# Tuning a minibinder against a putative pre-16S rRNA nuclease

The starting design was a 90-residue helical minibinder, modelled with two of its helices lying against a putative pre-16S rRNA nuclease from unclassified Candidatus Aminicenantes.

Target sequence, possibly one domain of the protein: MKSPPQKSHPNSSKPKRILGIDFGDKHIGLAISDPLGLTAQYLGKYTRGSTQEDLSYFQSLFVRFKIKEVVIGFPLSMNGQFNPRTEKTKEFARWLEKTFAKPVVLWDERLTTKQAQAILHEQKVDSRQRKKYEDGLAATLILANYLESKRRHEKDS

Starting binder: MKEEYEEALDSIGELLDEAAKNGGDPEEIRELKDIVAEANEPENFEKVLDVAPKLIEVFKKLGEPVYTFSAKLAYRFLKRLYEEYKKENQ

The predicted pose of the binder on its target:
């Protein structure tokens, strides 16, 4: 990276954004940070395909958003024991890290369900429709909580 | 401060684009985008603060609770920046 005296565009080529993931066998919820890691925004839901389709999809995301890091929800039961998705989530995280050579952080998602339910209740979302939004909201909350945690550590350092 | 402010504006702009894709009123969205475009300096911070609550209401009317939450996060960050801006300019 050069240190020019004037504004240039070298910073636009750096990996900047953090991708948030709510992993599922069939559907993956996605959120993206701004380049400074200040806010989380819902990005959408991806329906998994073949290994090659998954690769192409995530490759396009990493290029489009200049992703520097991934945070993925790590499913534990409320007593801290592994649930049925724990190993599949770890396998997916390893695949991402190996394939894209970017750090992948596992984030404890045990409180995310309560947060999502509280948000949907506050917004008066009909109880029948809440399930439609929980996965997308989970991805957004995982990322938002991770960004908040990073900010507190950087500030306290 | 200027870099964080510019990023907050870009985040609001991205949400405005998303509102348009999800069927938001084009005239209302254009008006909000014009405010953001004119607020390129932190001296216009208060104008941008008015945009975020309106964007939250747009997503609420569209029945988009996840984007409503995203807009609330952007607004919370924007308020935090505004408090910092005021301290620096006392």

Binder helix 1 ran along the target's Asp34 to Gln41 stretch, with its Glu14 paired to target Arg17. Helix 4 crossed that same stretch and set Pro65, Val66 and Phe69 against a largely hydrophobic surface that included target Ile119, Tyr133, Leu137 and Leu141.

All structures and binding outcomes here were predicted by computer, and none was measured. Each variant was built on the best design so far and compared with it.

## Helix 4 and its neighbours on helix 1

In the variant with E3A and V66P, the predicted interaction with the target was greatly weakened. Ala3 only grazed target Leu36, where Glu3 had rested. Pro66 kept most of valine's partners but lost target Gly136, and binder Pro65 lost its backbone hydrogen bond to target Gln123. A second consecutive proline may have distorted the start of helix 4, though the swaps were not separated.

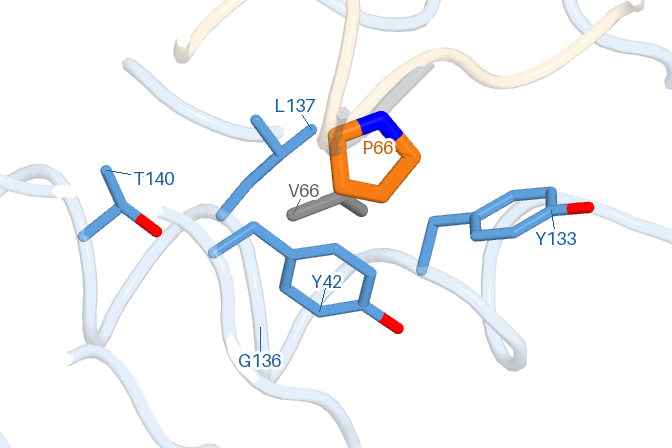
V66P near target Tyr42, Tyr133, Gly136 and Leu137, with the old side chain gray, the new one orange and target residues blue. Each close-up shows one of several predicted models, with close polar atoms joined by dashes; only those that persist from model to model count as bonds in the text.

Carrying S11E, the binder formed a far weaker modelled interaction. Ser11 had made a backbone hydrogen bond with target Gln41. Glu11 still hydrogen-bonded to that residue but also pressed against target Asp34, so repulsion between the carboxylates was the likely cost.

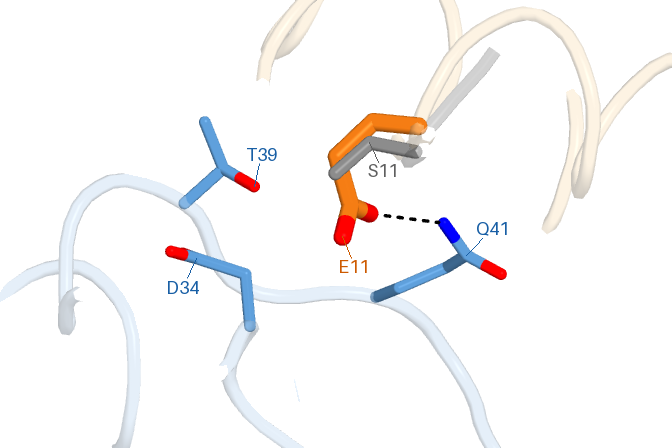
S11E with target Asp34, Thr39 and Gln41.

The E7P, F69L and L73M form was predicted to grip much less tightly. Leu69 kept phenylalanine's partners, and Met73 reached beyond target Ala40 to Thr39 and Ala144. Pro7 lost target Pro35, and binder Ser70 moved its hydrogen bond from the backbone of target Tyr42 to that of Ala40. Proline, which cannot donate a helical hydrogen bond, was one plausible culprit.

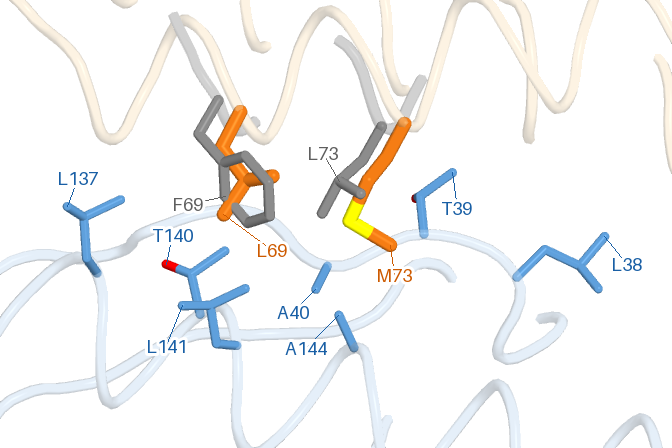
F69L and L73M among target Thr39, Ala40, Leu137, Leu141 and Ala144.

The complex bearing L15Q and P65E was likely far looser. Gln15 stayed against target Gln41, as leucine had. Pro65 had nestled among target Leu120, Val125 and Tyr133, whereas Glu65 merely brushed Tyr133, and both it and binder Thr68 lost Gln123. A charged side chain probably suited that greasy patch poorly.

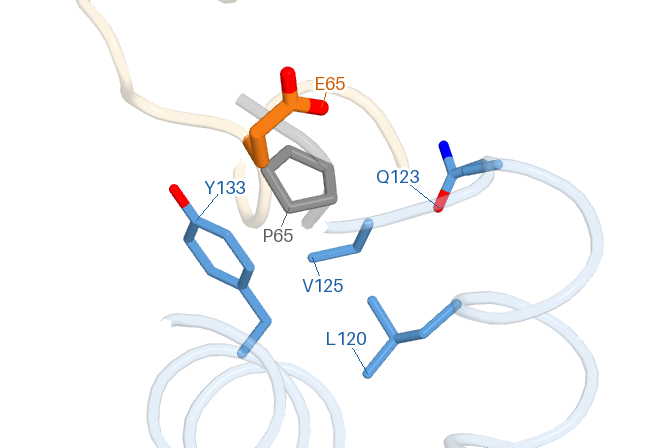
P65E with target Leu120, Gln123, Val125 and Tyr133.

With L73M and A74S applied, contact was expected to weaken sharply. Met73 again added target Thr39 and Ala144, while Ser74, like alanine, hardly met Thr39. Elsewhere, binder Ser11 lost its bond to target Gln41 and binder Val66 left target Tyr133. The longer methionine may have nudged the binder out of place.

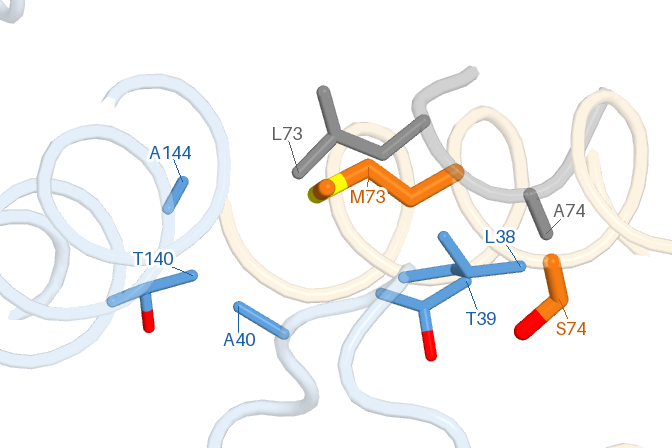
L73M and A74S near target Thr39, Ala40 and Ala144.

## The start of helix 1

According to the prediction, E7A made the binder better at holding the target. Glu7 had lain on target Pro35 and Leu36 with its charge close to Asp34. Ala7 sat directly against Asp34 and Leu36. Relief of that repulsion apparently outweighed losing Pro35 and the contact from binder Glu3 to Leu36. E7A was carried forward.

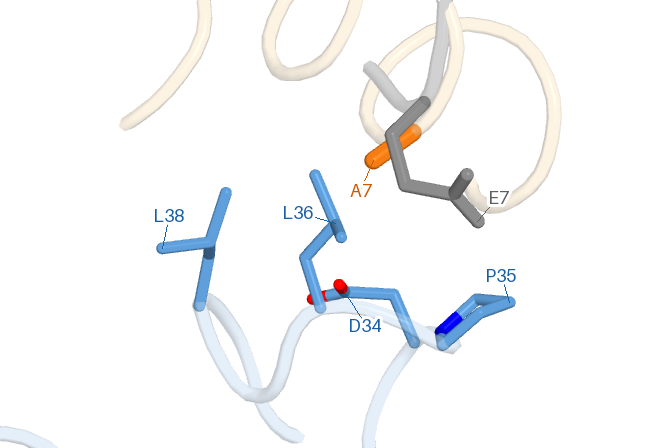
E7A beside target Asp34, Pro35 and Leu36.

In the E4W and A7P variant, the computed interaction was much weaker. Glu4 had leaned on target Leu38, but the bulky Trp4 only skimmed Leu36, and Pro7 gave up alanine's contact with target Asp34. As before, proline may have disturbed helix 1.

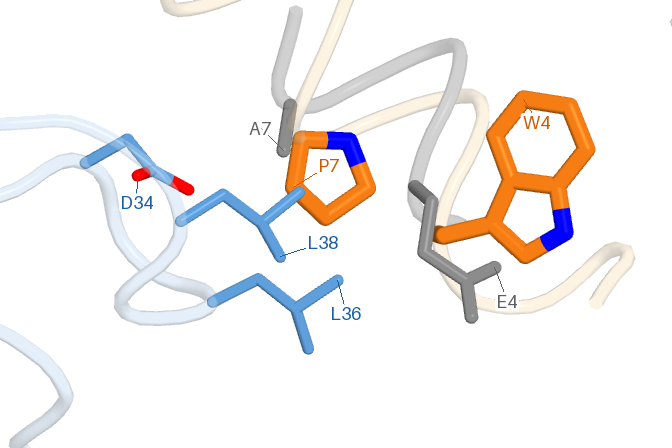
E4W and A7P with target Asp34, Leu36 and Leu38.

Carrying E3R, E4R and A7I, the binder had a weaker predicted interaction. Arg3 settled onto target Leu36, Arg4 kept Leu38, and Ile7 added Pro35, while binder Ser70 stopped resting against target Gln41. The contacts did not clearly explain the drop, although isoleucine may have been too bulky here.

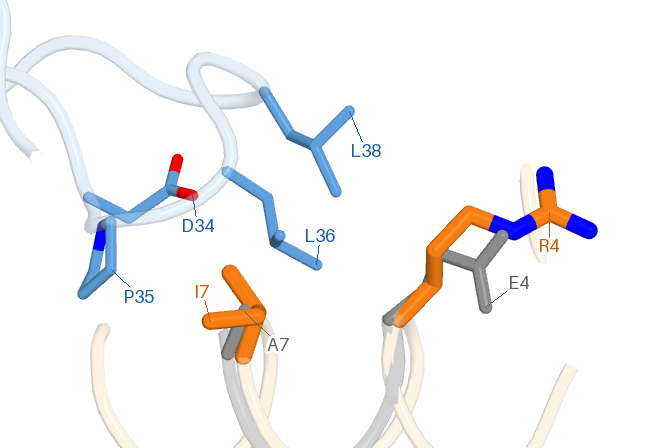
E4R and A7I along target Asp34, Pro35, Leu36 and Leu38.

The E4I, L15S and G63I form was expected to grip far less tightly. The original residues had met target Leu38, Gln41 and Tyr133 respectively, the last through a backbone hydrogen bond from the binder's loop residue Gly63. The variant could not be placed reliably, so its contacts were unknown. Loop glycines often adopt shapes that isoleucine resists, which was one possible cause.

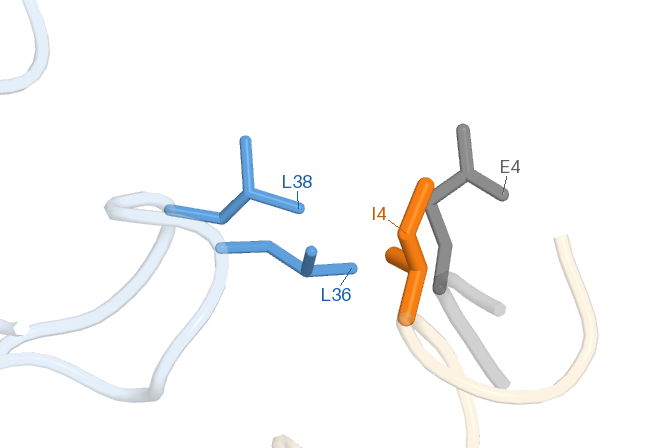
E4I near target Leu36 and Leu38.

## Around the edges of the interface

The complex bearing F77V was likely about as tight as with the best design so far. Valine kept phenylalanine's contact with target Leu38 and added Thr39, which also gained a hydrogen bond from binder Ser11. The aromatic ring seemed dispensable, but the swap was not adopted at this point.

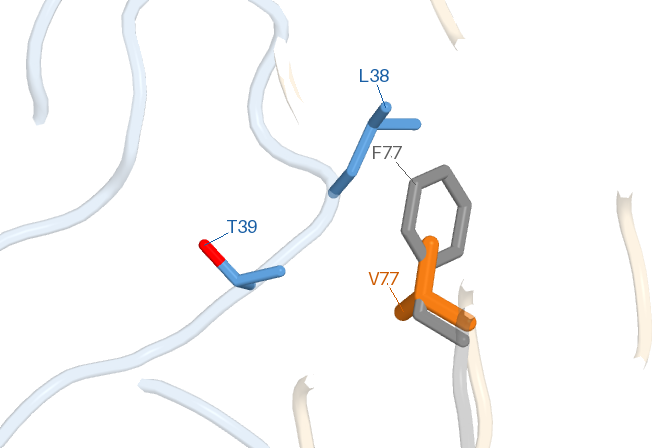
F77V against target Leu38 and Thr39.

With L15Q and P65N applied, predicted contact weakened greatly. Gln15 still met target Gln41, but Asn65 kept only Tyr133 of proline's partners, and binder Thr68 again lost target Gln123. Even a neutral polar residue seemed a poor substitute for proline, although L15Q accompanied both replacements and could have shared the blame.

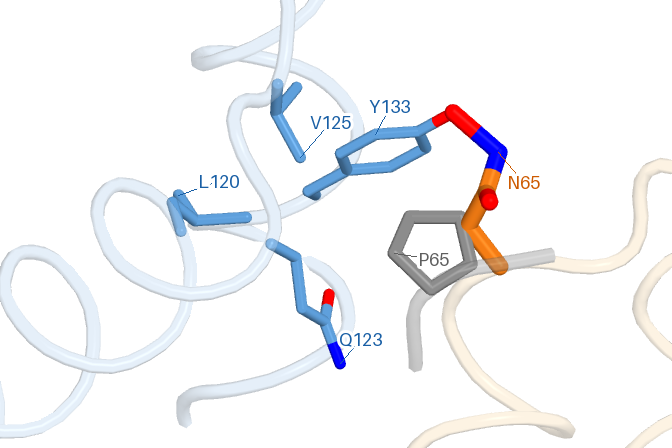
P65N with target Leu120, Gln123, Val125 and Tyr133.

In the prediction, E4V, S11H and A74H made the binder much worse at holding the target. Val4 met target Leu36 instead of Leu38, and His74 remained at the fringe of Thr39. His11 pressed on target Asp34, Thr39 and Gln41, which serine only grazed in the best design so far. The ring may have crowded that space.

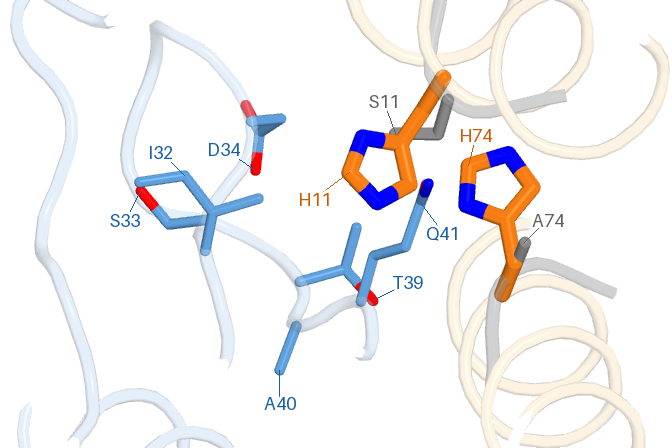
S11H and A74H near target Asp34, Thr39 and Gln41.

In the variant with E3D, A7V and E14F, the modelled interaction was weakened. Asp3 stayed marginal and Val7 added target Leu38. Phe14 lay against the target's Gln41, Leu43 and Phe65, but gave up glutamate's salt bridge to Arg17 and hydrogen bond to Gln41. The new hydrophobic contact may not have repaid those losses.

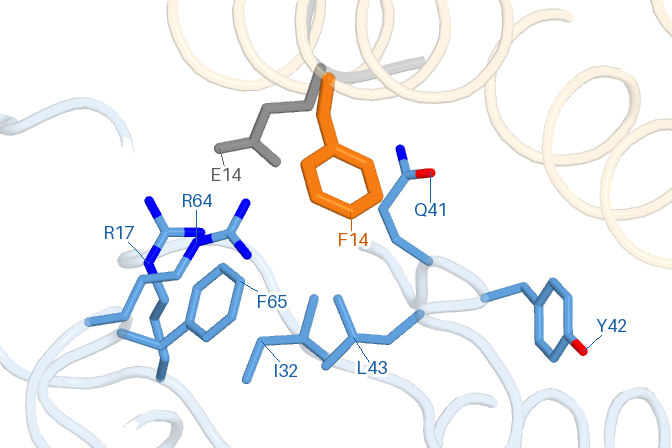
E14F among target Arg17, Gln41, Leu43 and Phe65.

## The hydrophobic patch under helix 4

Carrying E4K and F69L, the binder formed a stronger predicted interaction. Lys4 kept target Leu38, and Leu69 kept Ile119, Leu137, Thr140 and Leu141. Binder Leu73 reached target Ala144 and binder Arg80 formed a salt bridge with target Glu148, although binder Pro65 lost target Leu120 and its bond to Gln123.

The smaller leucine may have let helix 4 settle differently, or lysine may have suited the region around target Asp34 better. Neither was tested alone, and F69L had already appeared in a much weaker variant with other swaps. Both were carried forward.

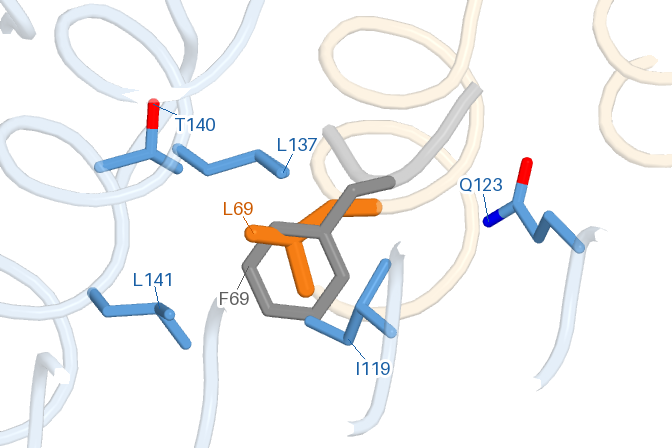
F69L against target Ile119, Leu137, Thr140 and Leu141.

The E14D and L69M form was computed to grip less tightly. The shorter Asp14 lost the salt bridge to target Arg17, and Met69 kept target Ile119 and Leu137 but let go of Thr140 and Leu141. Either shorter reach at 14 or a poorer fit at 69 could have been responsible.

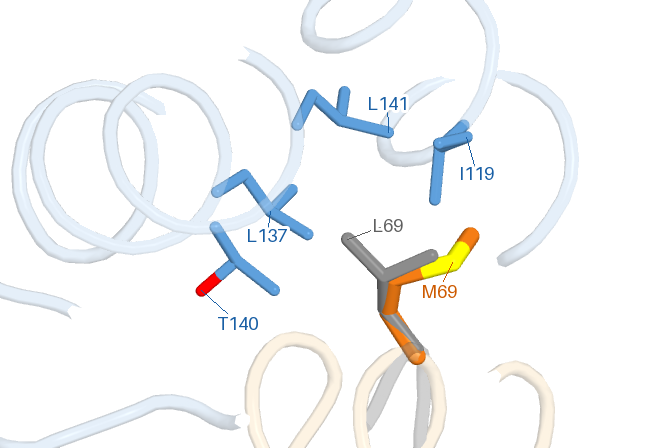
L69M with target Ile119, Leu137, Thr140 and Leu141.

## Polar contacts on the two helices

The complex bearing S11N, E14N and Y67K was likely looser. Asn11 added a hydrogen bond to target Gln41, but neutral Asn14 lost the pairing with target Arg17. Lys67 found no stable partner where tyrosine had rested on target Tyr42. Those losses probably outweighed the gain.

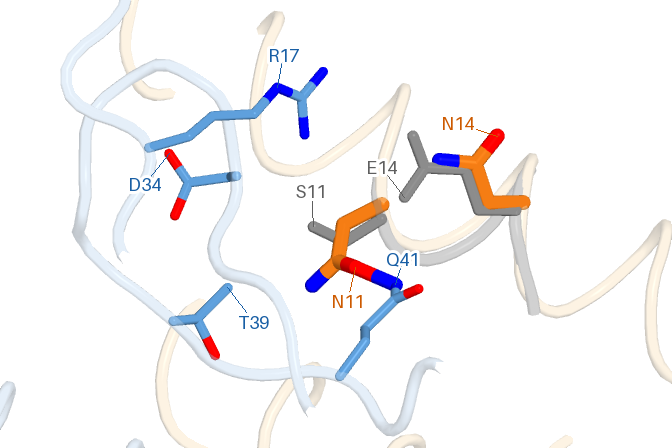
S11N and E14N near target Arg17, Asp34, Thr39 and Gln41.

With S11T, N44H and F77V applied, contact was expected to strengthen. Thr11 traded serine's backbone bond with target Gln41 for a hydrogen bond and close contact with Thr39. Val77 also met Thr39, and binder Glu14 gained a hydrogen bond to Gln41. His44, in a binder loop, made no lasting contact, just like asparagine.

Since F77V alone had changed little in an earlier design, threonine was a plausible contributor, though it was never isolated. All three swaps were carried forward.

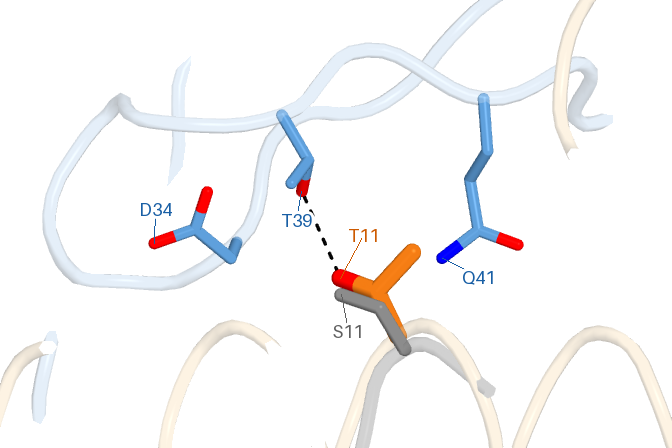
S11T with target Asp34, Thr39 and Gln41.

According to the prediction, T68S and A74Y made the binder far worse at holding the target. Ser68 hydrogen-bonded to target Gln123 where threonine had leaned on it, and Tyr74 scarcely reached target Thr39. Binder Ala7 lost target Asp34 and binder Thr11 lost Thr39, suggesting that the bulky tyrosine had displaced helix 1.

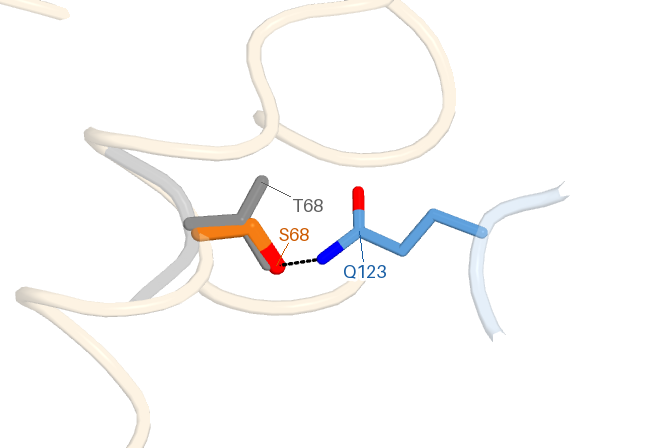
T68S beside target Gln123.

## What this target wants from a binder

The best design overall combined E4K, E7A, S11T, N44H, F69L and F77V, and was predicted to bind far better than the start, with a confidently modelled interface.

Final binder: MKEKYEAALDTIGELLDEAAKNGGDPEEIRELKDIVAEANEPEHFEKVLDVAPKLIEVFKKLGEPVYTLSAKLAYRVLKRLYEEYKKENQ

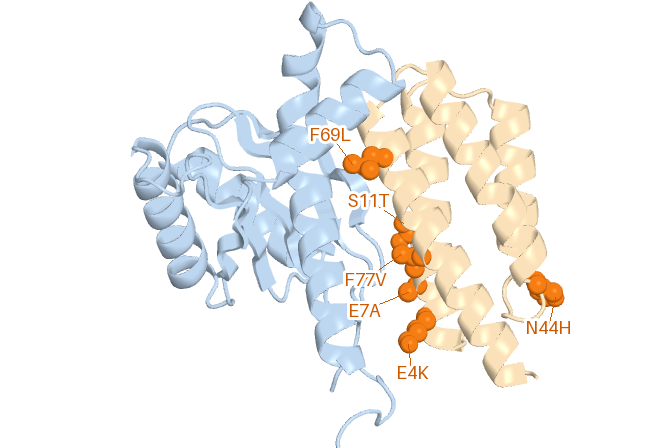
The whole final complex, with the target pale blue, the binder pale orange and side chains that differ from the start as orange spheres.

On helix 4, the predictions favored nonpolar side chains against the target's hydrophobic surface: Pro65 on target Val125 and Tyr133, Val66 between target Tyr42 and Leu137, and Leu69 among target Ile119, Leu137 and Leu141. Further along, leucine served at binder position 73, and valine was enough at 77. Around this core, binder Ser70 bonded to the backbone of target Tyr42, while binder Lys72 and Arg80 paired with target Glu122 and Glu148.

On helix 1, they favored small, uncharged residues near target Asp34: alanine at 7 and, less certainly, threonine at 11. Position 14 seemed to need glutamate's charge and length to reach target Arg17, since every replacement lost that salt bridge.

The clearest thing to avoid was an acidic side chain at binder position 7 or 11. The predictions also went against proline at 7 or 66, polar residues at 15 and 65, methionine at 69 or 73, and replacing Ala74 or Gly63, although all of those swaps came in combinations. Extra contacts often accompanied weaker predicted binding, so fit and charge appeared to matter more than added bulk.